Interviewer: A phenylalanine near the end of the target chain lies against both helices of the starting minibinder. It belongs to a carboxymuconolactone decarboxylase family protein from Bacteroidota.

The target sequence is: MLDDYVAAYNSFRANSGFTPQEQEVVFLSIAYVNNCTYCMAAHSFVGDNMTHVPVEVTDAIRSNSDIPDVKLKALSLFAKSVTMNRGLPTETDIENFLSAGYTQNHILAVISGVGVKTMSNYFNHIFNTPIDDAFKGRVWEKN

The binder starts as: SRRERREAAKEFKRAQLLLIIQEMKEEIKEVDDDDGSSSSSKEELMKKMSDIINDYKKFLAKEDQ

In silico complex, binder last:
């Protein structure tokens, strides 16, 4: 399981076809739906410092509010829908994602991202992974 | 067993942190290559990486008690 997670994570970062910002939006959106406090803190930190997600985008995902970027909003909504509905997004969800300028290959990439993050989200839930002090500025609870 | 559960927790947390450190190393490399970057940005990232490593050592010490 550990080798599968590392390989899938690295493949997503390298091969998803998403920009670093988009990769983090996908991860944050999945962690939001799965209610993973560790991953929300960690990937907010990664977004702030490494993949450079605009703070207003990260905060909107964390609060499930309107994302102030049309394309990133469509990406987040699709990632949330796929996760929430156990891989059964509506036809409208798919149409909205494609109409925002994403491709069929991006649908496959979102599926891959859901697999990667759900593995870490479930692990962190079951094993009660403590949040590192380095991430403490981005601790999150879902309302 | 409790021992097996603790070993699984250590192993997976290590993997997650190493992947985050990998992201940090990539950003440090980009900051070095960017003409507009400052040495203070690199220094901040290096300090954050050191903090993450130290946090993991604290986690290991607690798990081994």
């Amino acid at each position: 399981m550990l080798d599968d997670y590392v390989a899938a994570y690295n493949s997503f970062r390298a091969n998803s076809g998403f920009t670093p910002q988009e990769q983090e939006v996908v991860f944050l959106s999945i962690a939001y739906v799965n209610n993973c406090t560790y991953c929300m803190a960690a990937h907010s930190f990664v977004g702030d410092n490494m993949t450079h997600v605009p703070v207003e985008v990260t905060d909107a995902i964390r609060s499930n509010s309107d994302i102030p970027d049309v394309k990133l909003k469509a990406l987040s909504l699709f990632a949330k829908s796929v996760t929430m509905n156990r891989g059964l997004p509506t036809e409208t969800d798919i149409e909205n994602f494609l109409s925002a300028g994403y491709t069929q290959n991006h649908i496959l990439a979102v599926i891959s991202g859901v697999g990667v993050k759900t593995m870490s989200n479930y692990f962190n839930h079951i094993f009660n992974t403590p949040i590192d002090d380095a991430f403490k500025g981005r601790v999150w609870e879902k309302n | 067993s409790r021992r097996e559960r603790r070993e699984a927790a250590k192993e997976f947390k290590r993997a997650q942190l190493l992947l985050i450190i990998q992201e940090m190393k990539e950003e440090i490399k980009e900051v070095d290559d960017d003409d507009g970057s400052s040495s203070s940005s690199k220094e901040e990232l290096m300090k954050k990486m050191s903090d993450i490593i130290n946090d993991y050592k604290k986690f290991l010490a607690k798990e081994d008690q």

What surrounds that residue?

Designer: That is target F135, touched by binder L17 and I20 from the first helix and I52 from the second. The site also offers other aromatic rings, a methionine and a loop bearing aspartate. All structures here are computed, and every effect on binding is an estimate that no experiment has checked.

Interviewer: Each trial changes the binder and is compared with the running best, initially the starting design. What do R5F and L19M do?

Designer: The predicted effect is about neutral. Binder F5 still lies against target F127 but cannot make arginine's hydrogen bond to the I126 backbone. Binder M19 keeps target V6 and Y9 while losing Y5. Both positions retain nonpolar contact, which may explain the tolerance. Neither substitution is kept.

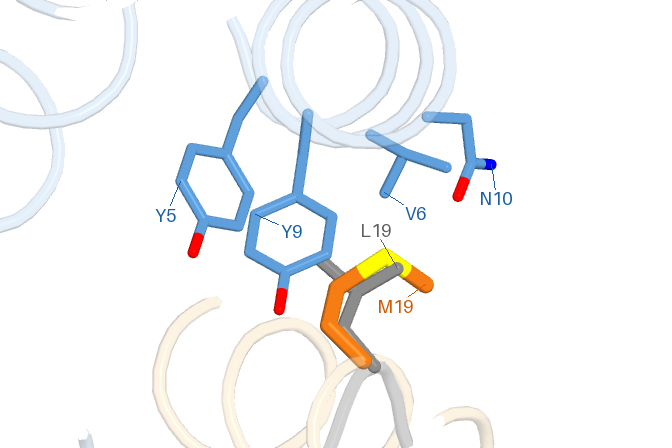
L19M beside target Y5, V6, Y9 and N10, with the old side chain gray, the new one orange and target residues blue. Throughout, dashed lines are the polar contacts of just the one model drawn; the text goes by what most predictions agree on, which may be fewer bonds.

Interviewer: What about R5D with M24L?

Designer: The modelled interaction gets weaker. The short aspartate loses the bond to target I126 and hardly reaches F127. Methionine at binder position 24 spans target F45 and M50, whereas leucine meets only M50. Either loss could be responsible.

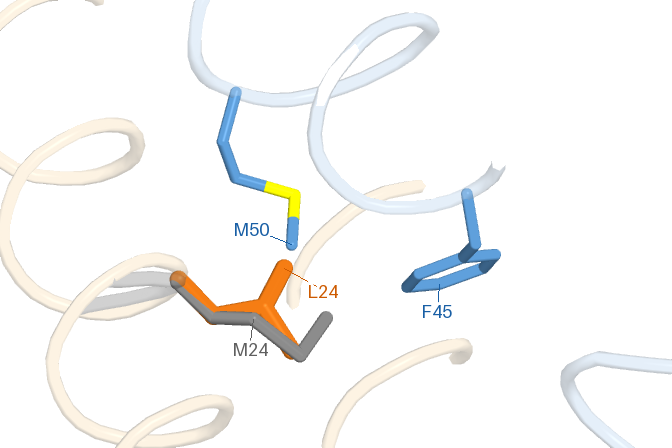
M24L with target F45 and M50.

Interviewer: And A9H, E23L and M24R together?

Designer: Their predicted effect is negative. Where alanine only grazes the target, binder H9 meets F123, F127 and T129, hydrogen bonding to the last. However, binder L23 gives up the salt bridge to target R13, and R24 finds no stable contact. A charge plausibly suits the greasy F45 and M50 patch poorly, though the substitutions cannot be separated here.

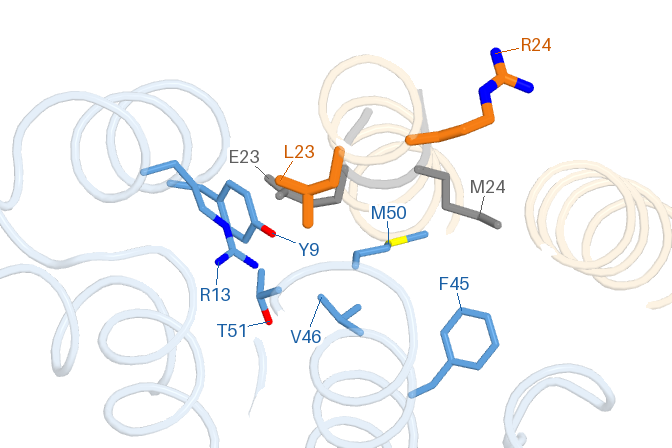
E23L and M24R near target R13, F45, V46 and M50.

Interviewer: How do R5I, F12L and I52V fare?

Designer: The modelled interaction becomes much weaker. Binder F12 sits among target M1, L2, Y5, S120 and F123; leucine keeps only L2 and F123, adding F127. Binder I5 loses the bond to target I126, and V52 loses F135. Removing a ring with so many neighbors is a likely cost, though not an isolated one.

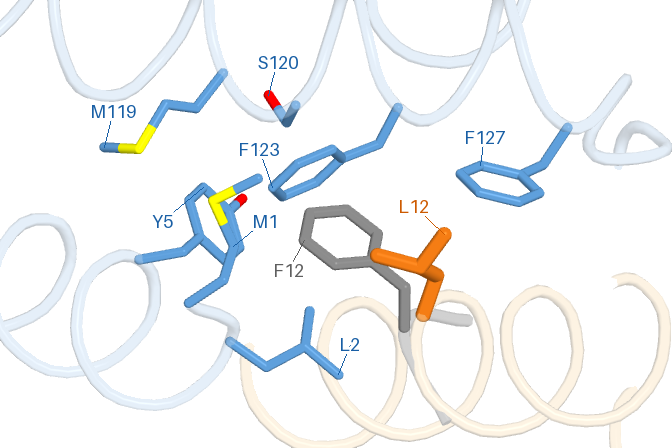
F12L among target M1, L2, Y5, S120, F123 and F127.

Interviewer: What happens with A15Q and E27V?

Designer: The predicted effect is strongly negative. Binder position 15 trades target L2 for V6. At binder position 27, glutamate touches target M50 and hydrogen bonds to the loop residue H52, while valine retains only M50. That position may need both reach and a hydrogen bond acceptor.

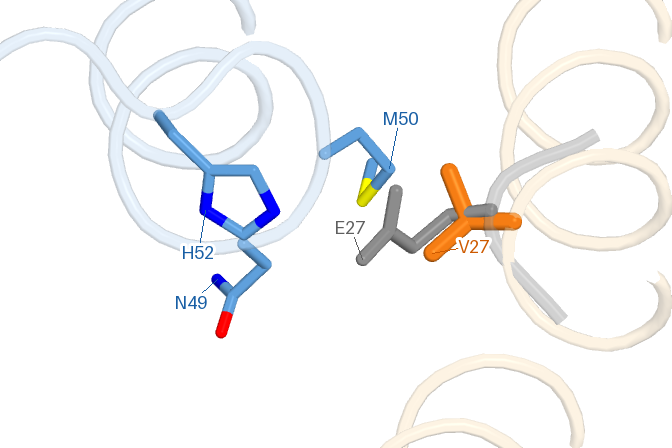
E27V beside target N49, M50 and H52.

Interviewer: Take E23I with K48H.

Designer: The modelled interaction gets stronger, making this the running best. Binder I23 abandons the salt bridge to target R13 but stays against M50, a natural partner for a nonpolar side chain. Binder H48 rests on target F45 and N49, without lysine's hydrogen bond to N49. Elsewhere, binder K58 gains a salt bridge to target D133. The credit belongs to the pair, and both carry forward.

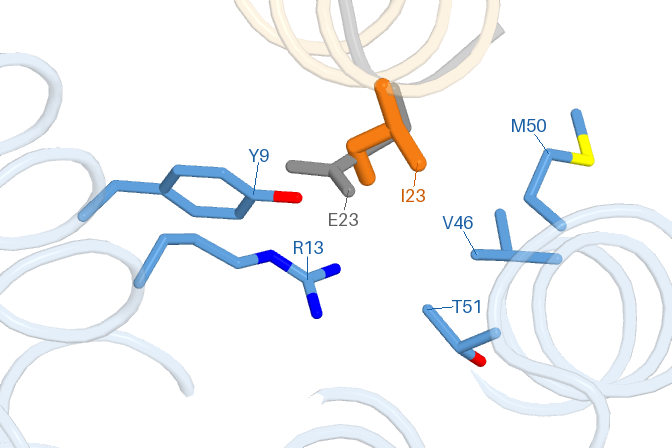
E23I near target R13, V46 and M50.

Interviewer: From there, what do I23M and F59M give?

Designer: A much weaker modelled interaction. Binder M23 reaches further, adding target R13 and V46, but M59 loses the contact that phenylalanine makes with target P130. Binder R5 and A8 also come away from target F127. Aromatic rings stack well on proline, so losing that pairing may unsettle this end of the interface.

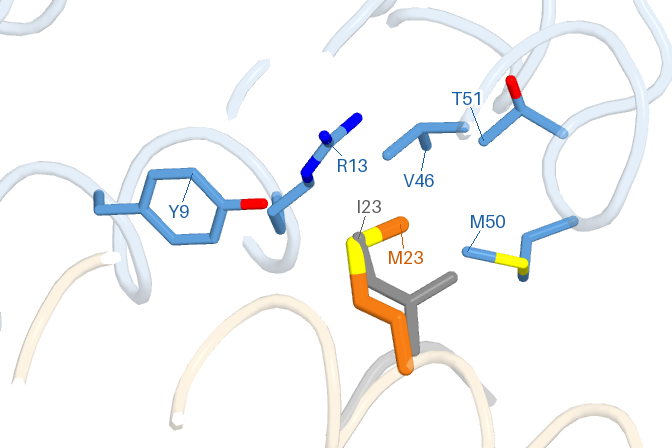
I23M with target R13, V46 and M50.

Interviewer: And L19T with F59Y?

Designer: The modelled interaction is essentially unchanged, so neither is kept. The smaller threonine holds target Y9 but lets go of Y5. Tyrosine preserves the ring against target P130, consistent with an aromatic side chain being useful there.

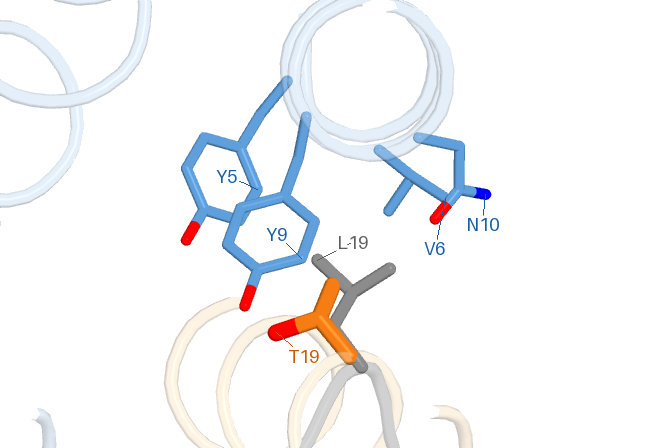
L19T beside target Y5, V6 and Y9.

Interviewer: What comes of R5M, Q16N and I23L?

Designer: The predicted effect is negative, and large. Binder M5 keeps target F127 without the bond to I126, and L23 adds target R13 alongside M50. Asparagine, a carbon shorter than glutamine, hydrogen bonds to target Y5 instead of N124. Losing that link from binder position 16 may matter, but no substitution can be singled out.

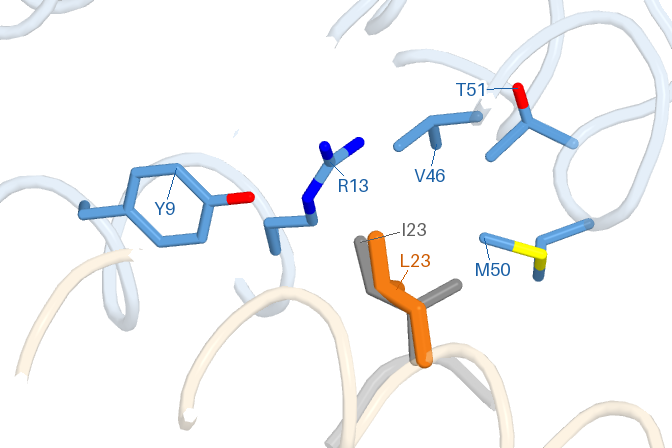
I23L near target R13, V46 and M50.

Interviewer: How about I23P and H48M?

Designer: They weaken the modelled interaction sharply. Binder P23 still touches target M50, and M48 keeps target F45 and N49, so their own contacts explain little. Proline lacks the backbone hydrogen a helix needs and may distort the first helix. Fittingly, binder E27 loses its bond to target H52, and binder F12 loses target L2.

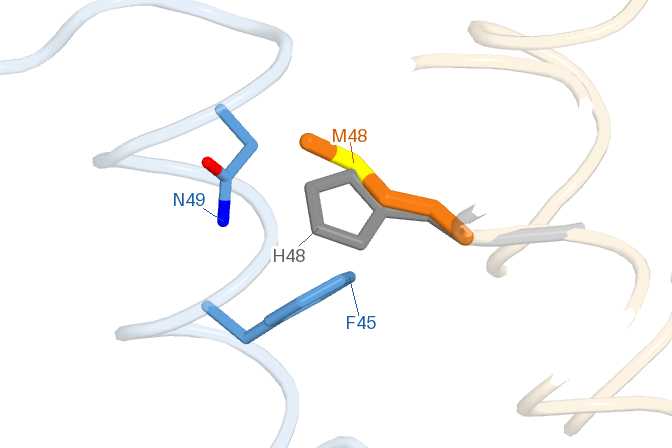
H48M with target F45 and N49.

Interviewer: What is the outcome for A8Y, A9V and E44F?

Designer: A negative predicted effect. Binder Y8 adds target F123 to F127, V9 settles against both rings, and F44 reaches target N49, which glutamate only brushes. Binder K13 shifts from target T129 to P130. The contacts do not clearly explain the decline; more hydrophobic contact need not mean a better fit.

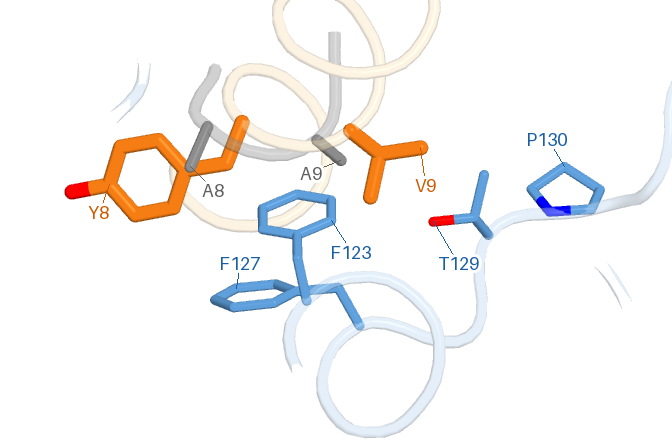
A8Y and A9V near target F123, F127, T129 and P130.

Interviewer: Consider A9H, L19Q and I23L.

Designer: The predicted effect is positive, and all three enter the running best. Binder H9 fills the space alanine leaves by target F123 and F127 and hydrogen bonds to T129. Binder Q19 keeps leucine's contacts with target Y5 and Y9 and adds a hydrogen bond to Y5. Binder L23 covers target V46 as well as M50. Combining close fit with polar bonds plausibly helps, but A9H and leucine at 23 also appear in less favorable designs, so context matters.

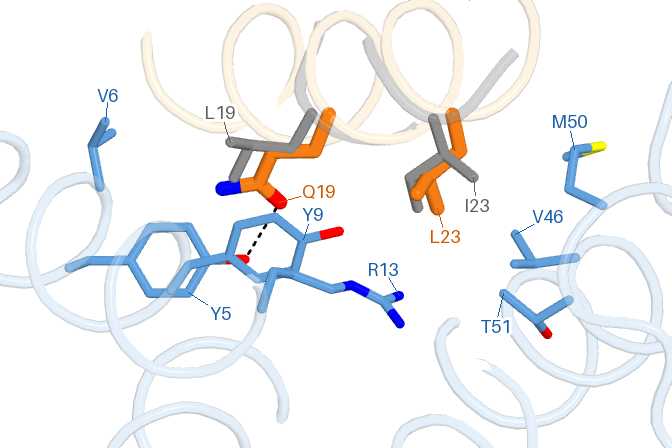
L19Q and I23L with target Y5, Y9, V46 and M50.

Interviewer: What do F12V and I20T do to that design?

Designer: The predicted effect is severely negative, and the binder cannot be placed reliably, so its new contacts are unknown. Beforehand, binder F12 meets target L2, Y5, S120 and F123, and I20 bridges target V46 and F135. Shrinking one and making the other polar probably strips away central hydrophobic support.

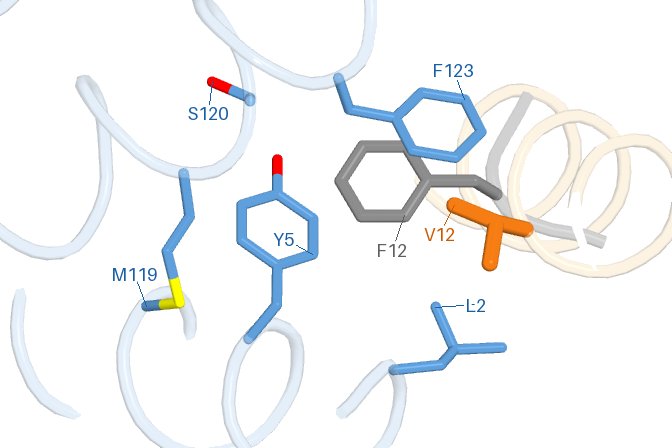
F12V laid onto the earlier design's pose, among target L2, Y5, S120 and F123.

Interviewer: And L17F with D51Y?

Designer: There is little predicted change, and the running best stands. Binder F17 loses leucine's contact with target F135, while Y51, like the aspartate, only skims target A134. The contact from position 17 appears dispensable here.

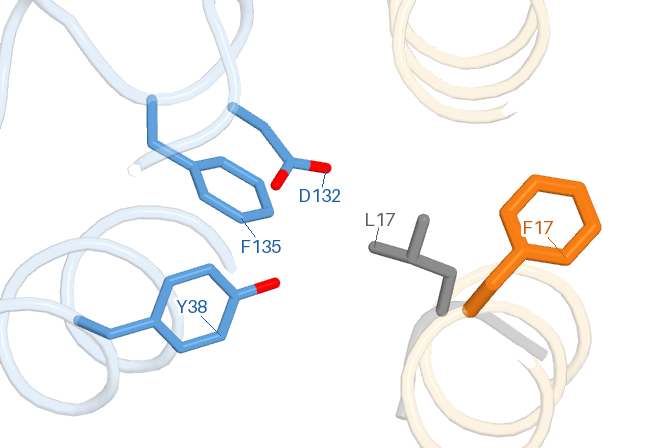
L17F near target Y38, D132 and F135.

Interviewer: Where do A8L, K42V and I52V lead?

Designer: To about the same modelled interaction, so none is adopted. Binder L8 touches target F127 as alanine does, and position 42 makes no lasting contact either way. Valine at 52, though smaller than isoleucine, still reaches target F135 this time.

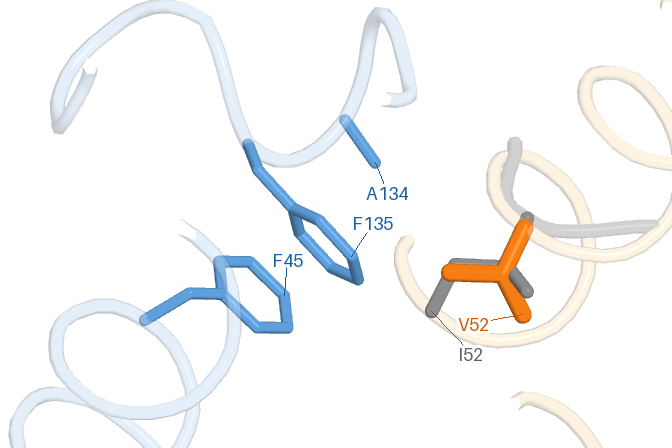
I52V with target F45, A134 and F135.

Interviewer: What about R5L, F12H and E27D?

Designer: The modelled interaction weakens. Binder L5 forfeits the bond to target I126. Binder H12 keeps target L2, Y5 and F123 but loses S120, and brings a more polar ring into largely hydrophobic surroundings. Binder D27 keeps the charge yet loses target H52, suggesting that glutamate's length matters. Any of these may contribute.

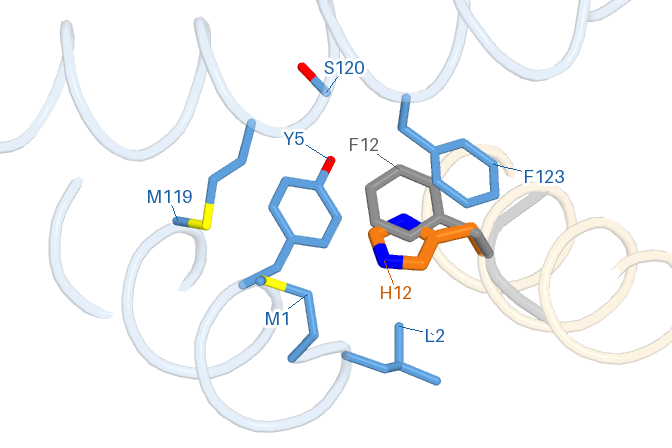
F12H among target L2, Y5, S120 and F123.

Interviewer: How does R6K do alongside I52V?

Designer: The predicted effect is again neutral, and neither is retained. Neither arginine nor lysine at binder position 6 engages the target steadily. Binder V52 maintains contact with target F135, although L17 slips off it. With valine tolerated again, I52V looks an unlikely sole cause of the earlier decline with R5I and F12L.

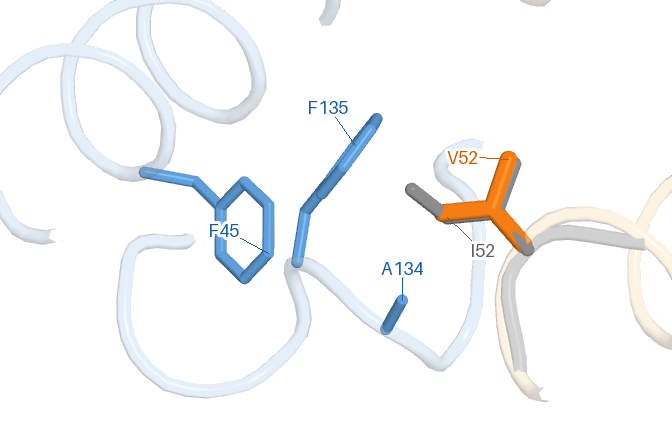
I52V beside target F45 and F135.

Interviewer: And L17E with F59Y?

Designer: The modelled interaction gets far weaker. Binder E17 leaves target F135 and puts a negative charge close to D132. Binder Y59 moves from target P130 to D132 and D133, and binder I52 loses F135 too. Since earlier trials tolerate both F59Y and losing the L17 contact, charge repulsion is the likelier explanation.

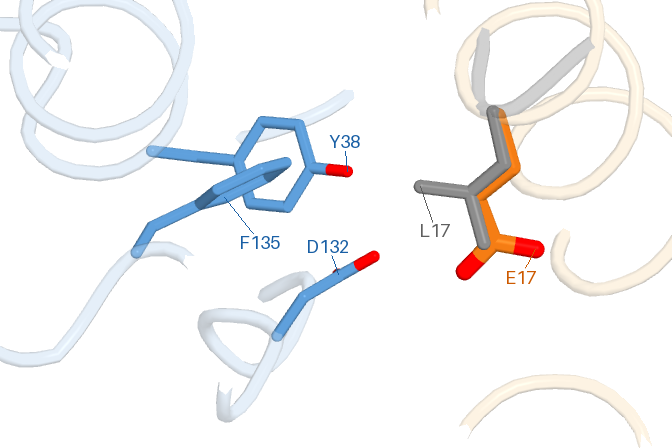
L17E near target Y38, D132 and F135.

Interviewer: What do Q16H and Q19M bring?

Designer: Their predicted effect is negative. Binder H16 touches target Y38, giving up Y5 and the hydrogen bond to N124. Binder M19 lies along target Y5, V6 and Y9 but loses the hydrogen bond to Y5. Methionine is tolerated there in the opening trial, which points tentatively to position 16.

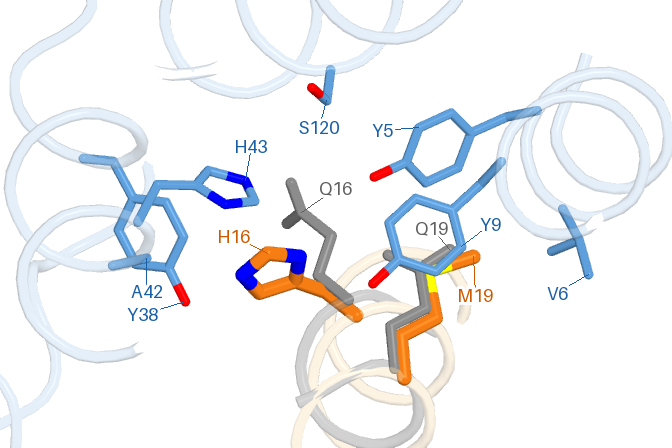
Q16H and Q19M with target Y5, V6, Y9 and Y38.

Interviewer: Which design is best overall?

Designer: The one from the trial of A9H, L19Q and I23L. Relative to the start it carries A9H, L19Q, E23L and K48H, with a stronger modelled interaction and a confidently predicted interface.

Its sequence is: SRRERREAHKEFKRAQLLQIIQLMKEEIKEVDDDDGSSSSSKEELMKHMSDIINDYKKFLAKEDQ

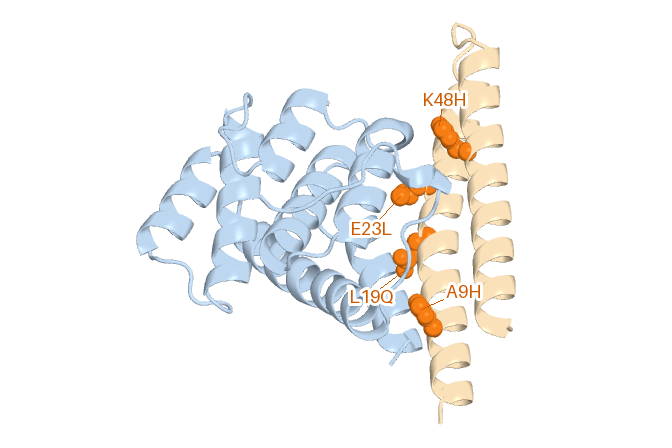
The final complex, with the target pale blue, the binder pale orange and side chains that differ from the start as orange spheres.

Interviewer: So what does this target want from a binder?

Designer: With the caution that substitutions always come in groups, the predictions favor a hydrophobic core along the first helix: phenylalanine at binder position 12 against target L2, Y5 and F123, isoleucine at 20 against V46 and F135, leucine or isoleucine at 23 against M50, and methionine at 24 across F45 and M50.

Around that core, they favor polar side chains that reach their partners: binder H9 to target T129, Q16 to N124, Q19 to Y5 and E27 to H52. Binder R5 bonds to the target I126 backbone, though phenylalanine can be tolerated there. On the second helix, they favor histidine at 48 on target F45, isoleucine or valine at 52 on F135, and an aromatic ring at 59 on P130.

They disfavor smaller or more polar replacements at binder positions 12 and 20, shorter side chains at 16 and 27, proline at 23, arginine at 24, and a negative charge at 17 beside target D132.